# Nanobody edits at a helical face of Mini-ribonuclease 3

The target was Mini-ribonuclease 3 from Fusobacteriaceae, a member of a family of RNA-processing enzymes. Its binding site was a mostly helical surface that mixed nonpolar and charged side chains.

Target sequence: MVSINLKETNGLVLAYLGDSVWETYVREYFVLKGFNLRNLNNNVVKHVNAKAQSEILKKILPEVDEKYLQIINKAKNGNIKSFPQTCTVMEYREATGFEAYIAALYIDGEIEKIKGIIKNNIG

Starting nanobody sequence: EVQLVESGGGLVQPGGSLRLSCAASGFPISGFSNGWFRQAPGQEREFVALILHLIGLTDYEDSAKGRFTISRDNAKNTVYLQMNSLKPEDTGVYFCAAARVGLGSGAETLYWGQGTQVTVSS

This is the structural model for those sequences.
């Protein structure tokens, strides 16, 4: 059985997982509120892009425990190769930190914290 | 084959309670997210409550918070909406929905019931 050690896992690898976890939950939230594929996509894109994730991270950062703050900072400082033209490099780094945070919460089973983030920032 | 059937609607006085049921057949509700929506005459169908399959989050429209509770019983393949402290503005046809995020080439799956009338009369 393979276990994930958050302290030893590359921050960009965590962000890779968190990207999928976050988008999955955001899609699930909107699948009931959208009546067609176009409305679903529009609502999801608004919340999974780098600018949106950066803004969410800024709002939640004061509440983040030290363990996860270290994970966020490690991911933000990762070696990026490219990023979307629709955001700044800092927004992209912050989004990467957010995604690593979501992954860490997911791995640790901190589902209630993820629910809280969705309730306070999606919708 | 696939069906959602709502029941439990009716006429109730303000402050009263109703429990809506939504019985599913042809698929297991345990694999779906579920929601309740309502539509008053001349208005668009509006969100009331949801329970998400994967994350397990429940959410409610603002006026329903504290008064309504969505739940489900997987063994009975049924979703519920407990409605307390009912108000005239809660009047409408209530629809049950079941949804699942689509697989790669598949579209999102979304099923609707036929609706049950709730009338809150002062």
């Amino acid at each position: 059985m393979v276990s994930i050690n958050l302290k030893e896992t590359n921050g960009l690898v965590l962000a890779y997982l968190g990207d999928s976890v976050w988008e999955t939950y955001v899609r699930e939230y909107f699948v009931l509120k959208g009546f067609n594929l176009r409305n679903l996509n529009n609502n999801v894109v608004k919340h999974v892009n780098a600018k949106a994730q950066s803004e969410i991270l800024k709002k939640i950062l004061p509440e983040v425990d030290e363990k996860y703050l270290q994970i966020i900072n490690k991911a933000k400082n990762g070696n990026i190769k490219s990023f979307p033209q629709t955001c700044t490099v800092m927004e992209y780094r912050e989004a990467t930190g957010f995604e690593a945070y979501i992954a860490a919460l997911y791995i640790d089973g901190e589902i209630e914290k993820i629910k809280g983030i969705i309730k306070n920032n999606i919708g | 084959e696939v069906q959602l059937v709502e029941s439990g609607g009716g006429l109730v006085q303000p402050g009263g309670s109703l429990r809506l049921s939504c019985a599913a057949s042809g698929f297991p509700i345990s694999g779906f997210s579920n929601g309740w929506f309502r539509q008053a005459p001349g208005q668009e169908r509006e969100f009331v409550a949801l329970i998400l399959h994967l994350i397990g989050l429940t959410d409610y429209e603002d006026s329903a918070k504290g008064r309504f509770t969505i739940s489900r019983d997987n063994a009975k393949n049924t979703v519920y909406l407990q409605m307390n402290s009912l108000k005239p503005e809660d009047t409408g046809v209530y629809f049950c929905a079941a949804a699942r995020v689509g697989l790669g080439s598949g579209a999102e799956t979304l099923y609707w019931g036929q609706g049950t009338q709730v009338t809150v009369s002062s």

All structures and binding effects were predicted by a model, and experiments might show otherwise. Each candidate carried one edit to the running best, initially the starting nanobody.

## CDR2 and the base of CDR3

The first candidate changed binder leucine 52 to histidine, in CDR2, where the leucine lay against target Glu28 and Tyr29. The edit was predicted to be very damaging. No reliable binding arrangement emerged, perhaps because a polar ring could not reproduce the leucine's nonpolar fit.

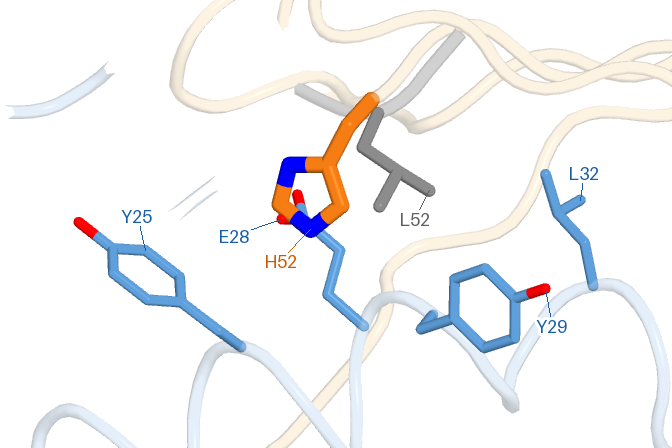
Leucine 52 to histidine, overlaid on the earlier pose, with the old side chain gray, the new one orange, and target Tyr25, Glu28, Tyr29 and Leu32 blue. Here and below, any dashes link polar atoms that lie close in one sampled model; the text follows the consensus of the predictions, so the two can differ.

In CDR3, leucine 110 to threonine replaced a side chain that only grazed target Leu32 and Phe35. This candidate was a poorer predicted binder. Its placement was uncertain, and the leucine's marginal contacts did not readily explain the loss.

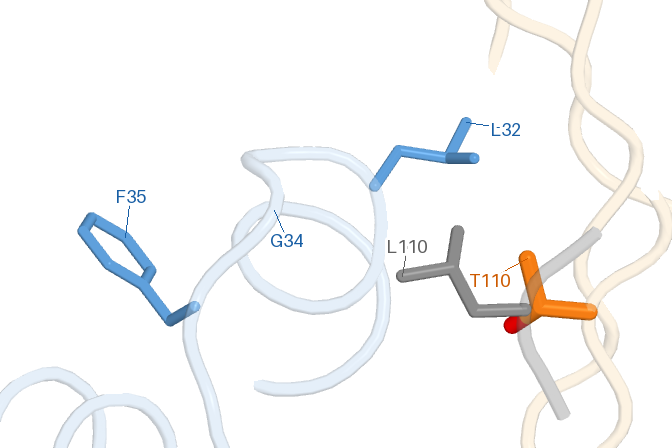
Leucine 110 to threonine, near target Leu32, Gly34 and Phe35.

Isoleucine 55 to threonine altered a CDR2 residue nestled among target Tyr25, Ile111, Ile114 and Lys115, with its backbone hydrogen-bonded to Glu28. The result was a far poorer predicted binder. It had no dependable pose, suggesting that this largely hydrophobic pocket needed more than a small, polar side chain.

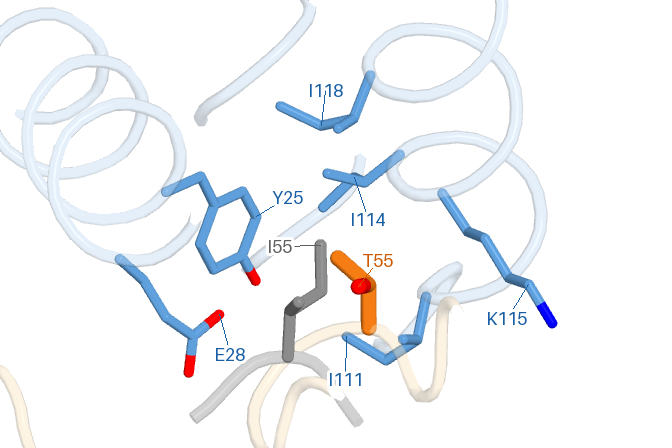
Isoleucine 55 to threonine, among target Tyr25, Ile111, Ile114 and Lys115.

The next edit, leucine 57 to proline, fell where CDR2 rested on target Lys115 and Ile118. It was predicted to be severely harmful. The complex could not be modelled with confidence; proline probably lacked the leucine's reach and may also have strained the loop.

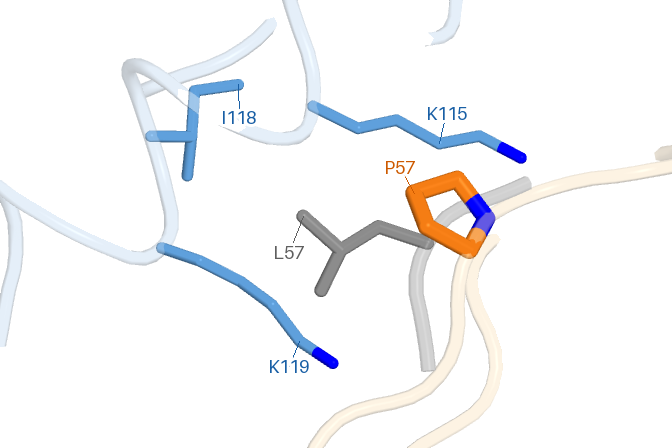
Leucine 57 to proline, overlaid on the earlier pose beside target Lys115, Ile118 and Lys119.

Aspartate 59 to lysine reversed the charge of a CDR2 residue that hydrogen-bonded to target Tyr29. Predicted binding was much poorer. No clear pose remained, plausibly because lysine could not accept that hydrogen bond and brought positive charge near target Lys33 and Lys119.

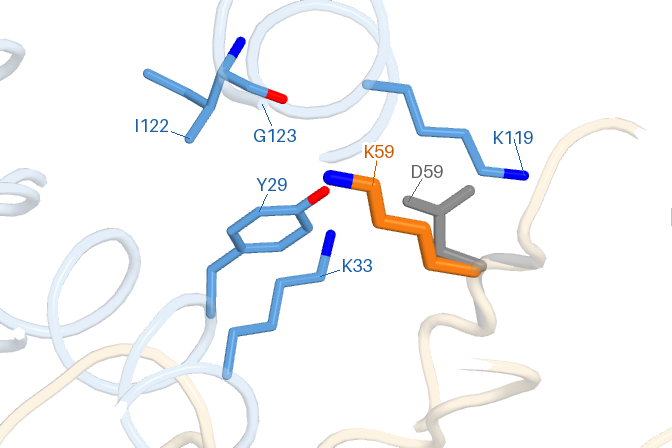
Aspartate 59 to lysine, overlaid on the earlier pose near target Tyr29, Lys33 and Lys119.

Also in CDR2, histidine 53 to arginine changed a residue whose backbone hydrogen-bonded to target Glu28. The edit was predicted to be helpful, and this candidate became the running best. Arg53 formed a salt bridge with Glu28 and a backbone hydrogen bond to target Tyr25. The pose shifted: binder Ser33 gained packing against Glu28 and binder Phe37 against Lys33 and Gly34, while binder Leu54 left Tyr25 and Glu28. Pairing a long, positive side chain with the glutamate likely drove the gain.

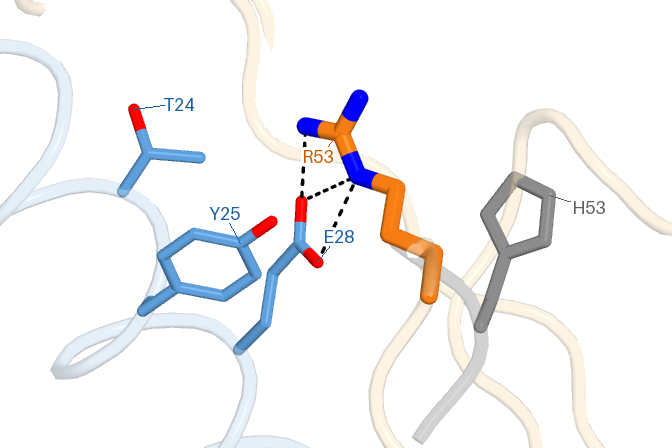
Histidine 53 to arginine, with target Thr24, Tyr25 and Glu28.

## The middle of CDR3 and the nonpolar face of CDR2

Glycine 102 to aspartate added a side chain where CDR3 brushed target Thr24. This gave a better predicted binder, and the edit was carried forward with Arg53. Asp102 made no lasting target contact, but binder Val101 now met Thr24, binder Leu103 met Val21, and the backbone of binder Gly106 hydrogen-bonded to Arg27. The benefit was probably indirect, with the loop settling differently once the flexible glycine was gone.

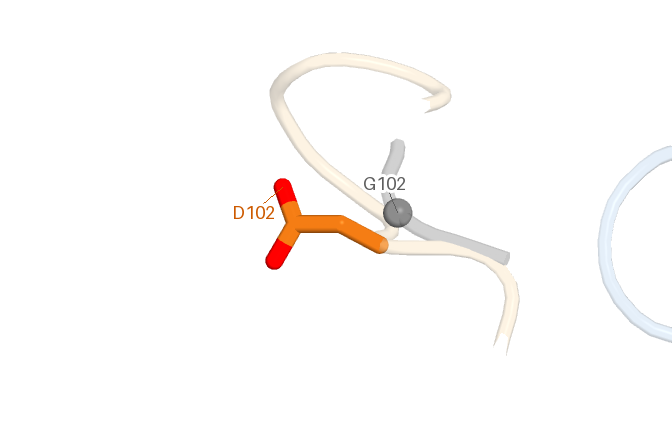
Glycine 102 to aspartate, with no target residue close enough to be drawn.

Leucine 57 to glutamine came next, with the leucine now touching target Lys115, Ile118 and Lys119. The candidate was a much poorer predicted binder. It could not be placed reliably. Glutamine is similar in size but polar, so the isoleucine and the lysines' hydrocarbon stems apparently called for a nonpolar partner.

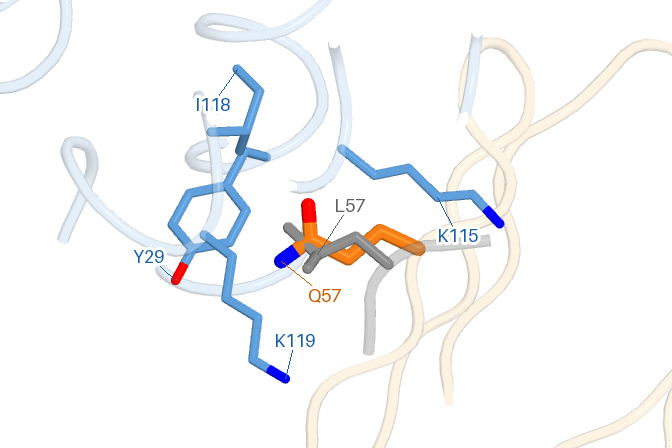
Leucine 57 to glutamine, near target Tyr29, Lys115, Ile118 and Lys119.

Valine 101 to isoleucine enlarged a CDR3 residue that sat against target Thr24, Arg27 and Glu28 and made a backbone hydrogen bond to Glu28. The edit was predicted to be tolerated, with no clear gain, and was not kept. The contacts were unchanged, so the extra carbon seemed to fit without adding anything.

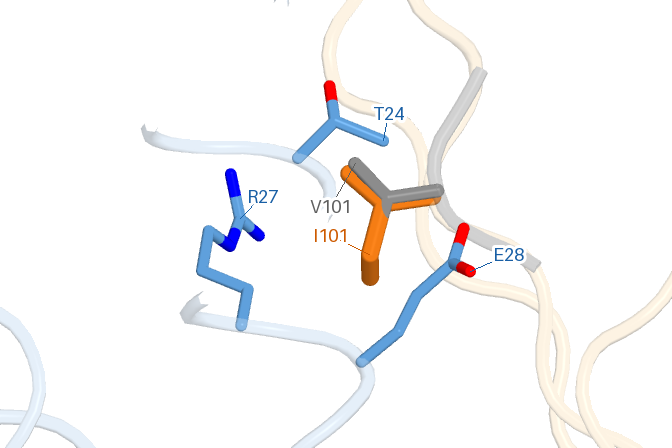
Valine 101 to isoleucine, beside target Thr24, Arg27 and Glu28.

With isoleucine 55 to tryptophan, the edit again fell on the residue enclosed by target Tyr25, Ile111, Ile114 and Lys115. It was predicted to be highly damaging. No convincing pose was found, and the bulky ring may have been too large for the pocket.

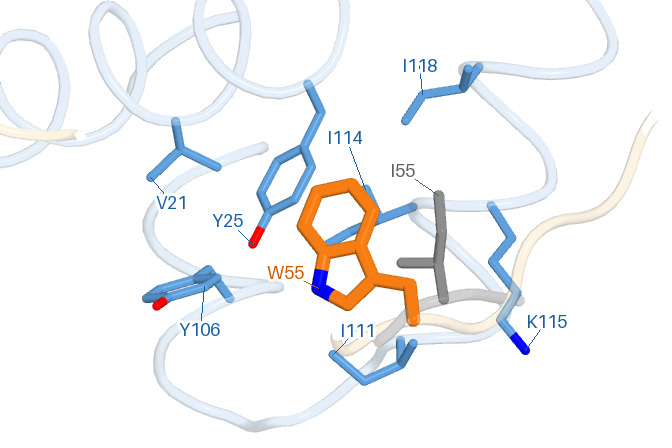
Isoleucine 55 to tryptophan, among target Tyr25, Tyr106, Ile111, Ile114 and Lys115.

## CDR1 beside target Leu32

Asparagine 34 to leucine changed a CDR1 residue in faint contact with target Leu32. A far poorer predicted binder resulted. The new leucine's contact was just as faint, and binder Arg53 lost its backbone hydrogen bond to Tyr25. The edit may have disturbed the nanobody's own packing and, through it, CDR2.

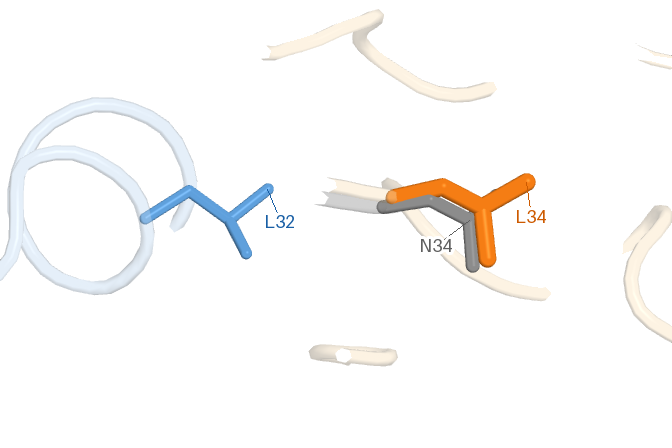
Asparagine 34 to leucine, near target Leu32.

Glycine 35 to isoleucine altered the neighbouring binder residue, which also skimmed target Leu32. The edit was predicted to be very harmful. The binding arrangement became uncertain, possibly because a branched side chain had no room there.

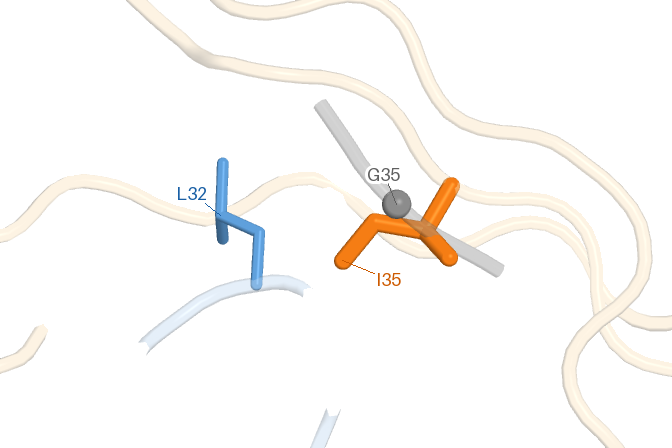
Glycine 35 to isoleucine, near target Leu32.

## CDR2 and CDR3 along the target helices

Leucine 57 to glycine removed the binder side chain lying across target Lys115, Ile118 and Lys119. Predicted binding was far poorer. As with proline and glutamine, no trustworthy pose remained, pointing to lost leucine packing as the likely common cause.

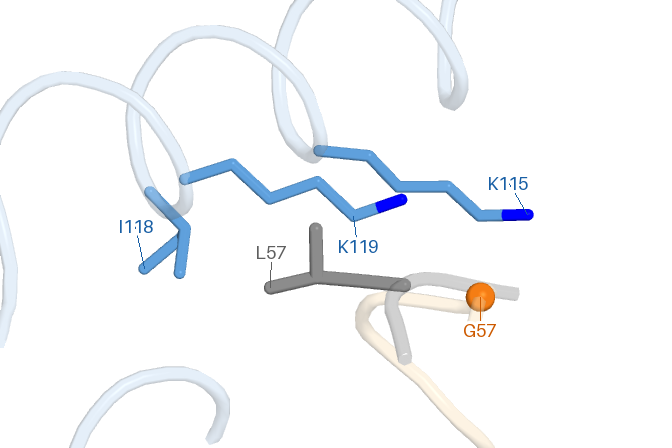
Leucine 57 to glycine, beside target Lys115, Ile118 and Lys119.

Glutamate 108 to leucine replaced a CDR3 residue that, in the running best, leaned on target Arg27 and formed a salt bridge with it. The edit was predicted to be advantageous and joined Arg53 and Asp102 in the running best. Leu108 lay against target Val31 instead. Covering that nonpolar side chain may have been worth more than an ion pair competing with water.

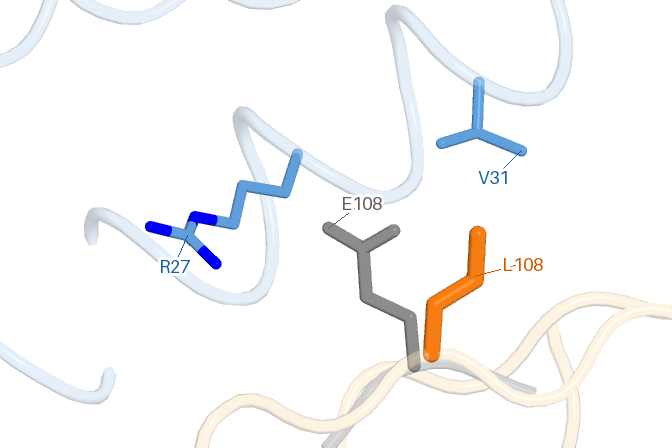
Glutamate 108 to leucine, with target Arg27 and Val31.

Isoleucine 55 to threonine was then made on this new background, where the isoleucine still contacted target Tyr25, Ile111, Ile114 and Lys115. The candidate was a poorer predicted binder. Thr55 kept Ile111 and Lys115 but lost Tyr25 and Ile114. Binder Leu54 gained contact with Tyr25, while Arg53 lost its backbone hydrogen bond to it. Threonine again seemed to underfill the pocket, although the accumulated edits may have softened the penalty.

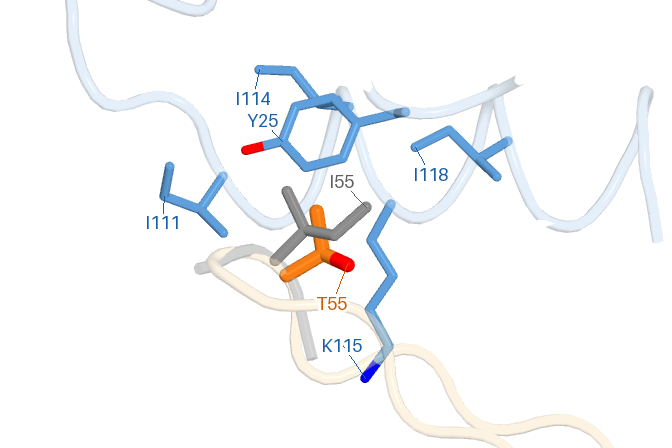
Isoleucine 55 to threonine, among target Tyr25, Ile111, Ile114, Lys115 and Ile118.

## The whole interface

The best design combined histidine 53 to arginine, glycine 102 to aspartate and glutamate 108 to leucine. It was a far better predicted binder than the starting nanobody, with a confidently modelled interface.

Final sequence: EVQLVESGGGLVQPGGSLRLSCAASGFPISGFSNGWFRQAPGQEREFVALILRLIGLTDYEDSAKGRFTISRDNAKNTVYLQMNSLKPEDTGVYFCAAARVDLGSGALTLYWGQGTQVTVSS

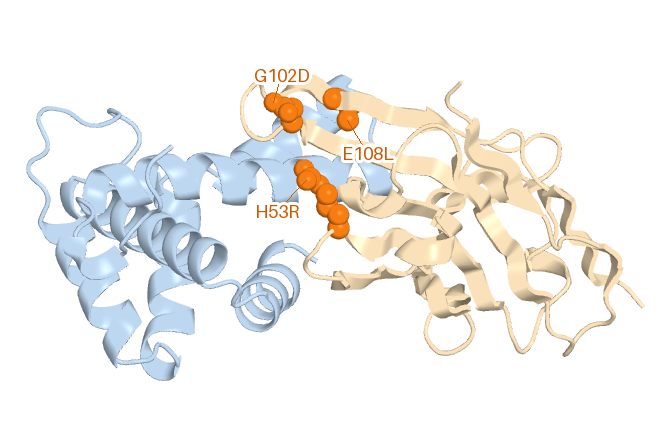
The final complex, with the target pale blue, the binder pale orange and the side chains that differ from the start as orange spheres.

The predictions favored a binder anchored by medium-sized aliphatic side chains in CDR2: Leu52 against target Glu28 and Tyr29, Ile55 in the pocket between target Tyr25 and Ile114, and Leu57 across target Lys115, Ile118 and Lys119. They also favored complementary charges, with binder Arg53 paired to Glu28 and binder Asp59 to Lys33. Framework Phe37 and Phe47 covered target Leu32 and Lys33 but were never varied.

In CDR3, the predictions favored leucines at 108 and 110 beside target Val31, either valine or isoleucine at 101, and aspartate over glycine at 102, probably for loop shape. They argued against polar replacements at binder positions 52, 55, 57 and 110, tryptophan at 55, proline or glycine at 57, lysine at 59, and bulky aliphatic side chains at 34 and 35.